The target is a bacterial DUF433 domain-containing protein.

Target sequence: MIESRTLEGLISKDPQIHNGRPTIAGTGNTVRAIAIMYKQGLTPEEITVELPLSLAQVYAALTYYHLNTDEIEADIRRDSEAELKEKYGRSING

Starting nanobody, numbered sequentially along its chain: EVQLVESGGGVVQPGGSLRLSCAASGFALSNAVMYWYRQAAGIERELIASINILGRTSYVDSVKGRFTISRDNSENTMYLQMNSLRAEDTGLYYCTAIYLRREGDSTDIDSYWGQGTLVTVSS

Folding the sequences together gives this model.
């Protein structure tokens, strides 16, 4: 008898991995990176060609993204304002 | 070192045209999703146009038919052709790049911004 697999635990937030950003569990692949690939127009199948991930992992990341779109989009945008000003000042002035 | 340098901004009358350039160094534009944002005084930064790694473009409704984003991979430069300019197009225009960073099982993004180029549409 084969028991059904569950969706629990496919996405994790570990403070020591990408500053606690949602990732595909067991990897360092962030949900926001998968979301960017999706926004680039790649299908989930094409994403599995680009990364060594299962379709289940890719769909889990995309499901998390769609359930939490505002969170993920804000995280992508946040790099541009606060972190870029910090990086720009250090990089460009140095 | 990654840099994005915008140019081509200036003062233009309503109905006029400008072409903005975004020259990249330190990475290949062909590997990034590129965006143009603009920010008018007192409002939040607005995404106005994008071009993905496959060359597909997207525009916010307010600029459709007037603005055209393009890239020249051999010059490592992105452009924004702005036609039929209106007063509401006045603002600081930024180019940005979102580059996928892959290292083993780790994929995240790097994002880079230029300092912006000012476009003023006034009579």
């Amino acid at each position: 008898m084969i028991e059904s697999r569950t969706l629990e635990g496919l996405i994790s937030k570990d403070p020591q991995i990408h500053n606690g950003r949602p990732t595909i569990a067991g990897t360092g692949n962030t949900v926001r990176a998968i979301a960017i690939m999706y926004k680039q127009g790649l299908t989930p199948e094409e994403i599995t060609v680009e990364l060594p991930l299962s379709l289940a992992q890719v769909y889990a990341a995309l499901t998390y993204y769609h359930l939490n779109t505002d969170e993920i989009e804000a995280d992508i945008r946040r790099d541009s304002e606060a972190e870029l000003k910090e990086k720009y000042g250090r990089s460009i002035n140095g | 070192e990654v840099q994005l340098v915008e140019s081509g901004g200036g003062v233009v009358q309503p109905g006029g045209s400008l072409r903005l350039s975004c020259a990249a160094s330190g990475f290949a534009l062909s590997n990034a999703v590129m965006y143009w944002y603009r920010q008018a005084a007192g409002i939040e930064r607005e995404l106005i146009a994008s071009i993905n790694i496959l060359g597909r473009t997207s525009y916010v409704d307010s600029v459709k038919g007037r603005f055209t984003i393009s890239r020249d991979n051999s010059e490592n430069t992105m452009y924004l052709q702005m036609n039929s300019l209106r007063a509401e197009d006045t603002g600081l225009y930024y180019c940005t790049a979102i580059y996928l960073r892959r290292e083993g099982d780790s994929t995240d993004i790097d994002s880079y911004w230029g300092q912006g180029t000012l476009v003023t549409v006034s009579s």

All structures and effects on binding described here are computed predictions, not laboratory measurements.

## Trial 1: D108I

Q: What does D108I, in the binder's CDR3, do to the starting design?

A: Computed binding goes down sharply. D108 forms a salt bridge with target R32, hydrogen bonds to T30 and lies against H18 and T30. Isoleucine's side chain can make neither polar interaction, which probably explains why the variant has no reliable placement on the target. The starting design remains the running best.

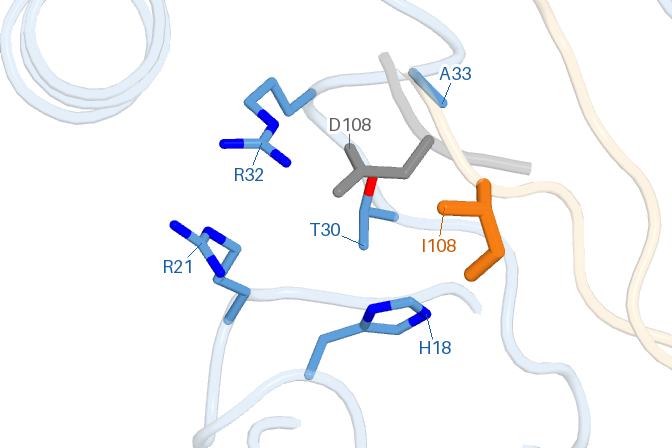
D108I, with the old side chain in gray, the new one in orange and target H18, R21, T30, R32 and A33 in blue. Throughout, dashed lines are the polar contacts of just the one model drawn; the text goes by what most predictions agree on, which may be fewer bonds.

## Trial 2: D108S

Q: How does a small polar residue, D108S, fare at the same position?

A: Predicted affinity is much lower, and the binding mode becomes uncertain. Serine could in principle hydrogen bond to target T30, but it is shorter than aspartate and has no charge to pair with R32. A hydroxyl alone seems insufficient.

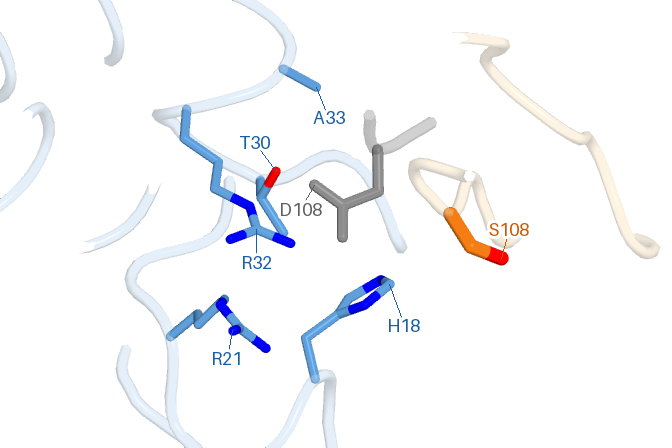
D108S beside target H18, R21, T30, R32 and A33.

## Trial 3: L100D

Q: What follows when L100D puts an acid elsewhere in CDR3?

A: The variant is predicted to bind more weakly. L100 rests on A33 and M37 of a target helix, whereas the aspartate variant finds no dependable position. Burying a charge against these nonpolar side chains would likely cost hydration with no partner to compensate.

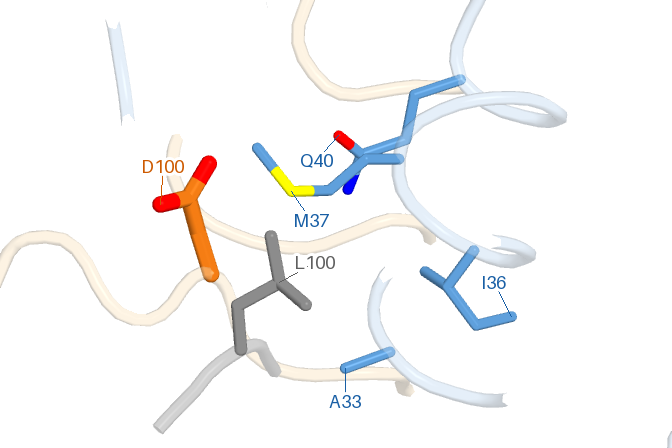
L100D, laid onto the earlier design's pose, with target A33, I36, M37 and Q40.

## Trial 4: D108G

Q: What is the effect of removing a CDR3 side chain with D108G?

A: The modelled interface deteriorates severely, leaving no trustworthy arrangement to inspect. Glycine has nothing with which to reach target H18, T30 or R32, and its flexibility may also loosen the loop.

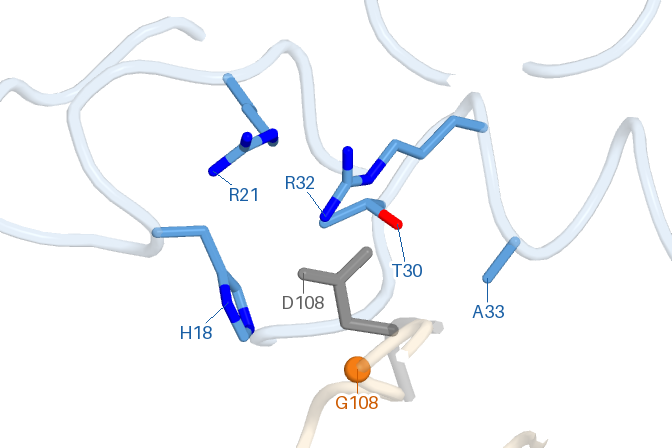
D108G, superimposed on the earlier design's pose, with target H18, R21, T30, R32 and A33.

## Trial 5: D108N

Q: How does D108N, which turns the acid into an amide, compare with the running best?

A: Predicted affinity decreases steeply, and the complex is poorly defined. Asparagine keeps roughly the size and shape of aspartate and can still hydrogen bond, but it cannot form the salt bridge to target R32. This close comparison suggests that the negative charge itself matters.

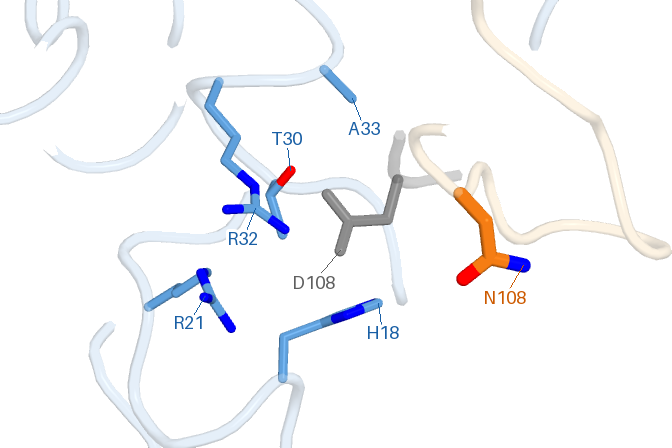
D108N among target H18, R21, T30, R32 and A33.

## Trial 6: I109H

Q: What happens with I109H, one step further along CDR3?

A: Computed binding goes down. I109 nestles among target R32, A33, I36 and I76, a largely nonpolar helical surface. The variant's contacts cannot be assigned reliably, but histidine's flat, polar ring plausibly suits that surface less than a branched hydrocarbon does.

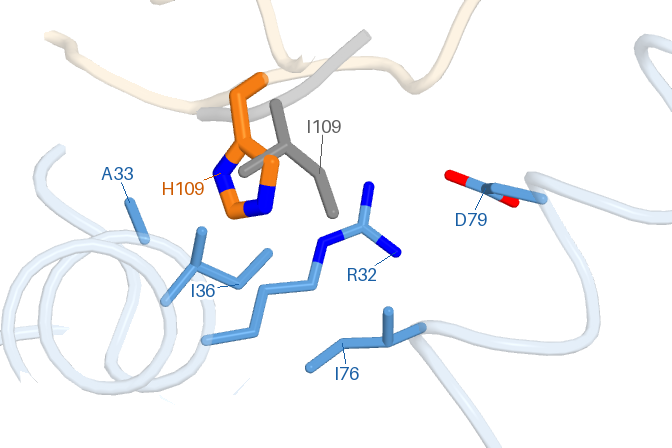
I109H with target R32, A33, I36, I76 and D79.

## Trial 7: D105E

Q: What comes of lengthening a CDR3 acid with D105E?

A: Predicted affinity is about the same. Both aspartate and glutamate merely graze target loop residues G28 and N29, so the extra methylene appears to have little to gain or disturb. The running best keeps D105.

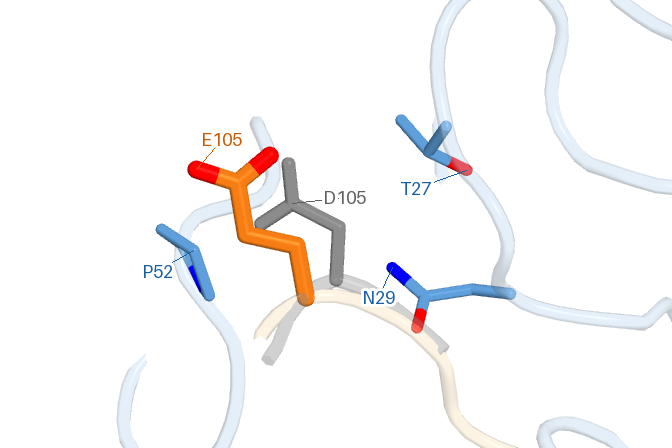
D105E near target T27, N29 and P52.

## Trial 8: T107E

Q: How does the binder respond to T107E in CDR3?

A: It is predicted to bind far more weakly. The backbone of T107 hydrogen bonds to the backbone of target G28 and T30, and the residue also hydrogen bonds to N29 and fits against N29 and L51. With glutamate, no convincing complex emerges. A longer, charged side chain may prevent the two loops from pairing so closely.

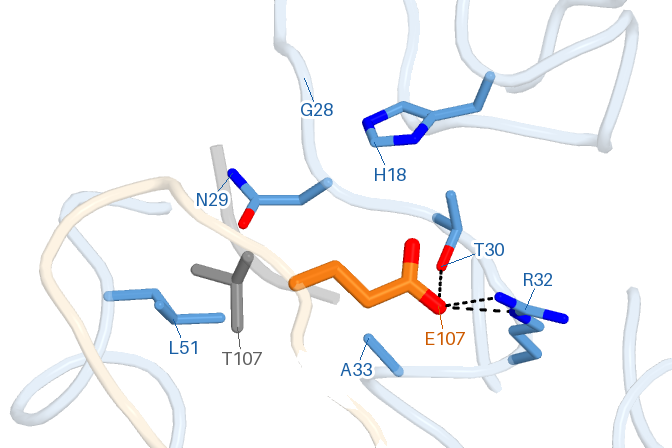
T107E with target H18, G28, N29, T30, R32, A33 and L51.

## Trial 9: N52T

Q: What does the CDR2 substitution N52T do?

A: Computed binding is essentially unchanged. N52 leans on target Q40 and hydrogen bonds to its backbone, while threonine makes no lasting contact. These interactions therefore seem to contribute little overall. The substitution is not carried forward.

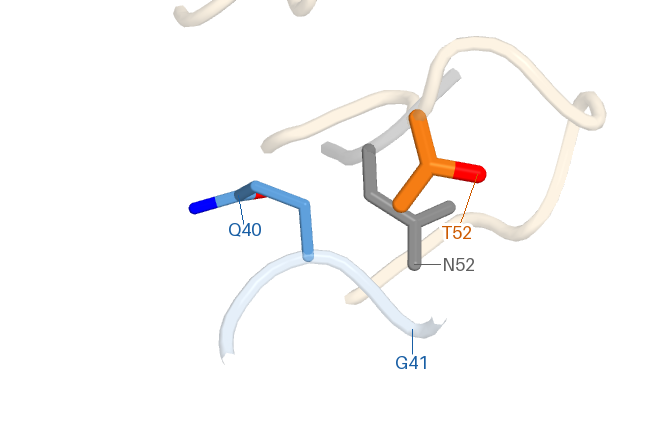
N52T beside target Q40 and G41.

## Trial 10: R102Q

Q: What happens when R102Q removes a positive charge from CDR3?

A: Predicted affinity holds about level. R102 forms a salt bridge with target E50 and a hydrogen bond to its backbone, and glutamine keeps neither. Water may satisfy these groups nearly as well as they satisfy each other, so a visible salt bridge need not be an important one. The running best retains R102.

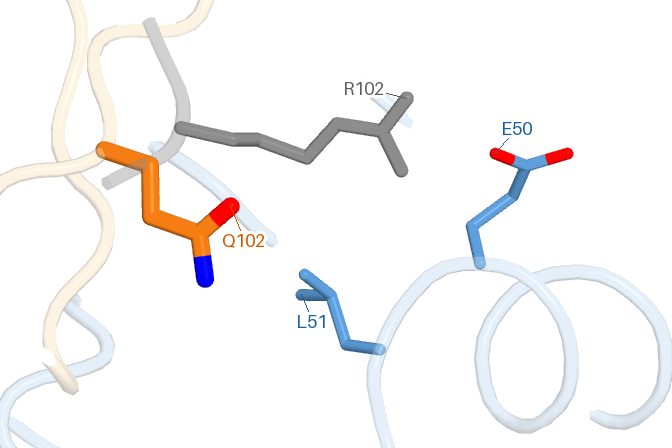
R102Q near target E50 and L51.

## Trial 11: I109R

Q: How does I109R, which adds a positive charge to CDR3, turn out?

A: Predicted affinity is far lower. Isoleucine's fit against target R32, A33, I36 and I76 gives way to an uncertain binding mode. As with histidine, polarity seems unwelcome, and arginine's length and possible repulsion from target R32 may explain the larger loss.

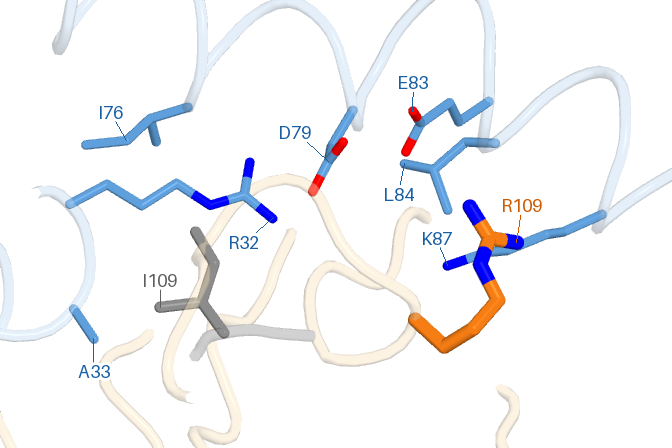
I109R, laid onto the earlier design's pose, with target R32, A33, I76, D79, E83, L84 and K87.

## Trial 12: D108H

Q: What does D108H do by bringing an imidazole ring into CDR3?

A: Computed binding goes down drastically, and the binder cannot be placed with any assurance. Histidine is bulkier than aspartate and mostly neutral, so it presumably cannot replace the carboxylate that engages target T30 and R32.

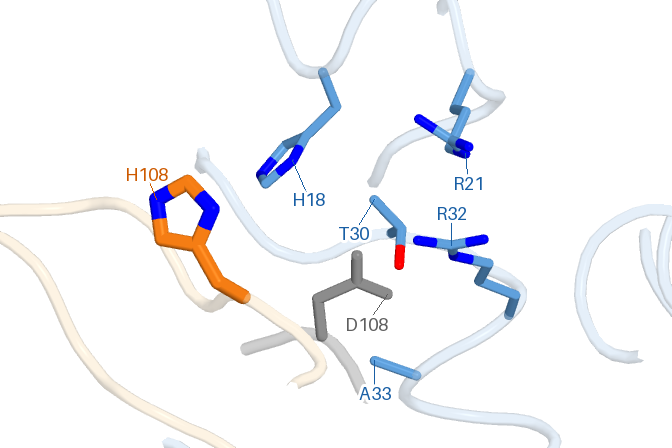
D108H alongside target H18, R21, T30, R32 and A33.

## Trial 13: Y112A

Q: What results from Y112A, which removes an aromatic ring at the end of CDR3?

A: The variant is predicted to bind about as tightly as the running best. Neither residue touches the target consistently. Nearby, binder S111 gains a hydrogen bond to target E83, while binder D110 comes close to that same acid, and the attraction and repulsion may offset each other. Y112 stays.

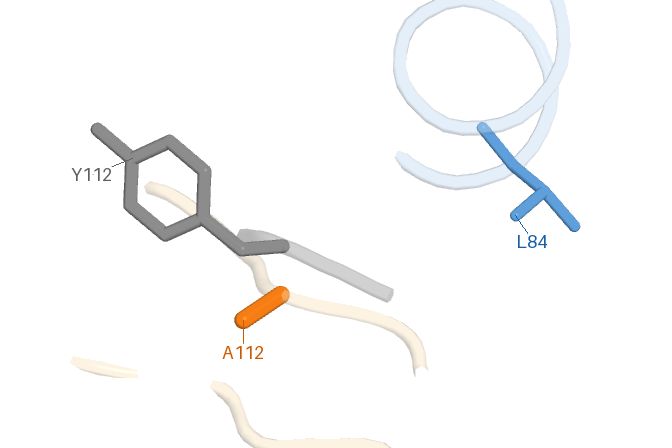
Y112A shown with target L84.

## Trial 14: D108R

Q: What is the outcome of reversing a CDR3 charge with D108R?

A: Predicted affinity decreases greatly, with no well-defined complex. Where aspartate pairs with target R32, arginine would set one positive charge against another. Every replacement tried here gives up the carboxylate and suffers a large loss, which points to a shared cause.

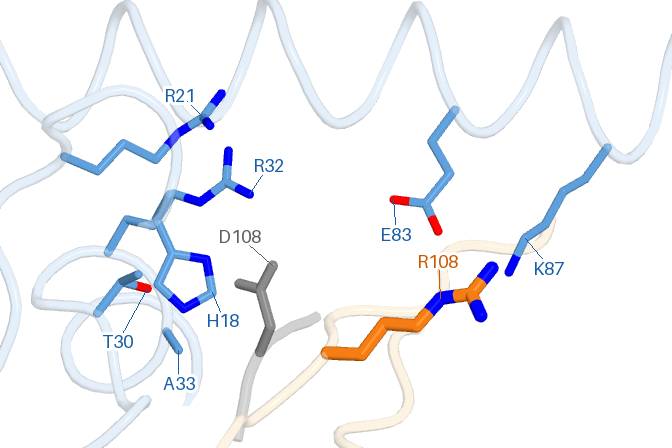
D108R with target H18, R21, T30, R32, A33, E83 and K87.

## Trial 15: S111N

Q: How does S111N, a larger polar residue in CDR3, fare?

A: The modelled interface improves. Serine only brushes target D79 and S80, whereas asparagine settles against S80 and hydrogen bonds to the backbone of I76. The added reach seems to let it engage this helix. The S111N variant becomes the running best.

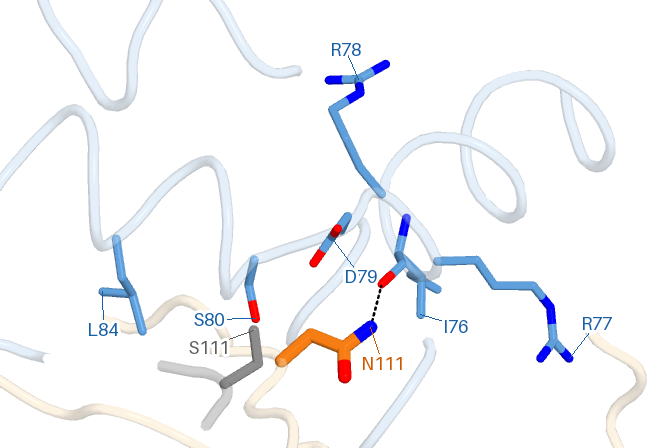
S111N with target I76, R77, R78, D79, S80 and L84.

## Trial 16: A32E

Q: With N111 in place, what does A32E in the binder's CDR1 do?

A: Predicted affinity is lower. Alanine has no persistent contact with the target, and glutamate only skims target Q40. The contacts do not explain the loss, and the binder keeps A32.

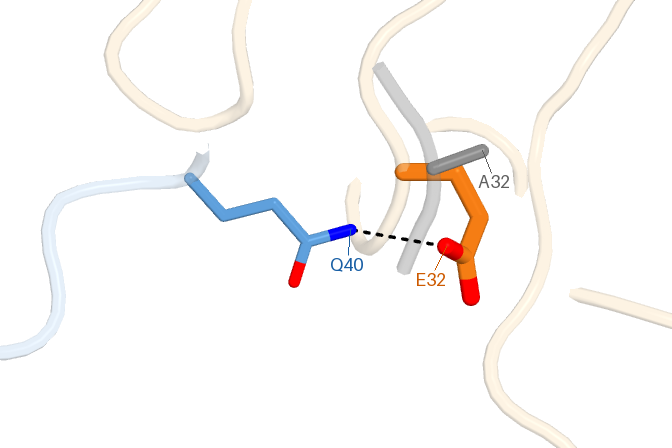
Binder substitution A32E near target Q40.

## Trial 17: N111L

Q: What happens when N111L exchanges the CDR3 amide for a hydrocarbon of similar size?

A: Computed binding goes up. Leucine gives up the hydrogen bond to target I76 but still lies against S80. Elsewhere, binder S50 gains a hydrogen bond to target Q40, and the backbone of binder Q115 gains one to target Y88. Since asparagine and leucine both surpass serine, filling the space beside S80 probably matters more than hydrogen bonding there. L111 is carried forward in the running best.

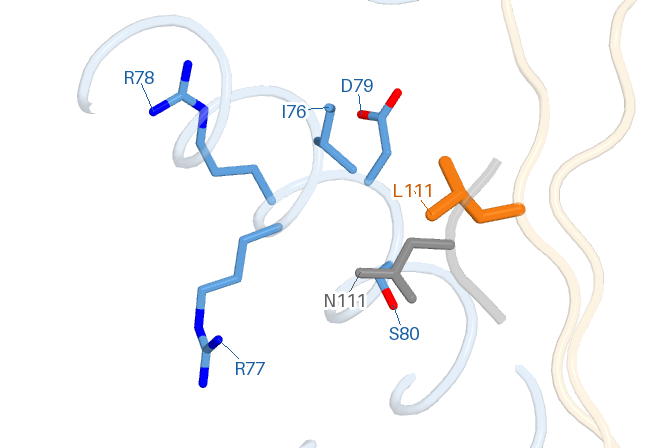
N111L beside target I76, R77, R78, D79 and S80.

## Trial 18: T107N

Q: How does T107N, one neutral polar CDR3 residue for another, affect the design carrying L111?

A: The variant is predicted to bind much more weakly. Asparagine preserves most of threonine's contacts, including the backbone pairing with target G28 and T30 and the fit against N29 and L51. A further hydrogen bond from its backbone to T30 disappears, as do binder S106's contact with target G28 and binder S50's hydrogen bond to target Q40.

These modest changes only partly explain so large a drop. Taken with T107E, the result suggests that threonine's compact, branched shape helps seat the loop. T107 stays.

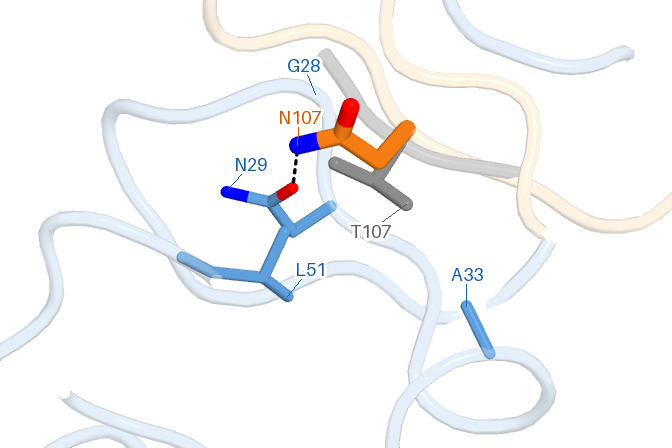
T107N with target G28, N29, A33 and L51.

## Trial 19: L100F

Q: What does an aromatic ring do in CDR3 when introduced by L100F?

A: Predicted affinity increases greatly. In the running best, L100 rests only on target M37, while phenylalanine spreads across A33, I36 and M37. The broader ring appears to cover this nonpolar patch more fully, a reading that also fits the loss with L100D. The substitution is kept.

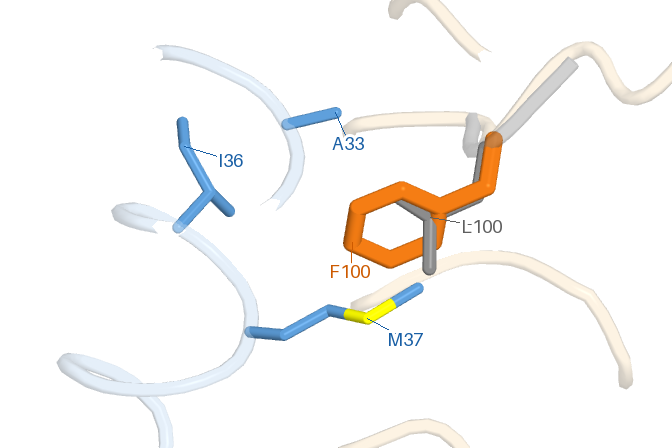
L100F against target A33, I36 and M37.

## What the target wants

The best design overall carries S111L and L100F and is predicted to bind far more tightly than the start.

Its sequence: EVQLVESGGGVVQPGGSLRLSCAASGFALSNAVMYWYRQAAGIERELIASINILGRTSYVDSVKGRFTISRDNSENTMYLQMNSLRAEDTGLYYCTAIYFRREGDSTDIDLYWGQGTLVTVSS

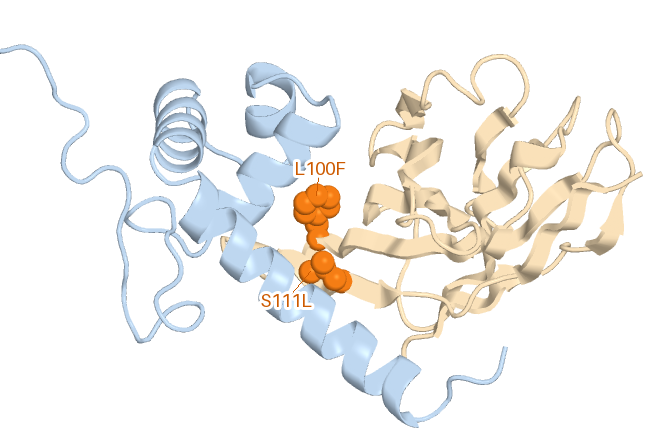
The whole final complex, with the target in pale blue, the binder in pale orange and the side chains that differ from the start as orange spheres.

The predictions favor an interface carried by CDR3, with a precise polar core. Binder position 108 calls for aspartate, which in the final model forms salt bridges with target R21 and R32 and a hydrogen bond to T30. Position 107 calls for threonine, its backbone paired with the target loop from G28 to T30.

Around that core, they favor nonpolar side chains against the target's helices: isoleucine at 109 on R32 and A33, phenylalanine at 100 across A33, I36 and M37, and leucine at 111 on S80. Binder framework residues W113 and Q115 extend the contact toward target L84 and Y88, though no trial tests them. Binder positions 52, 102, 105 and 112 each tolerate the one substitution tried.

To preserve computed binding, avoid removing or reversing the binder's charge at 108, lengthening the side chain at 107, putting polar or positive residues at 109, or placing an acid at 100 or 32.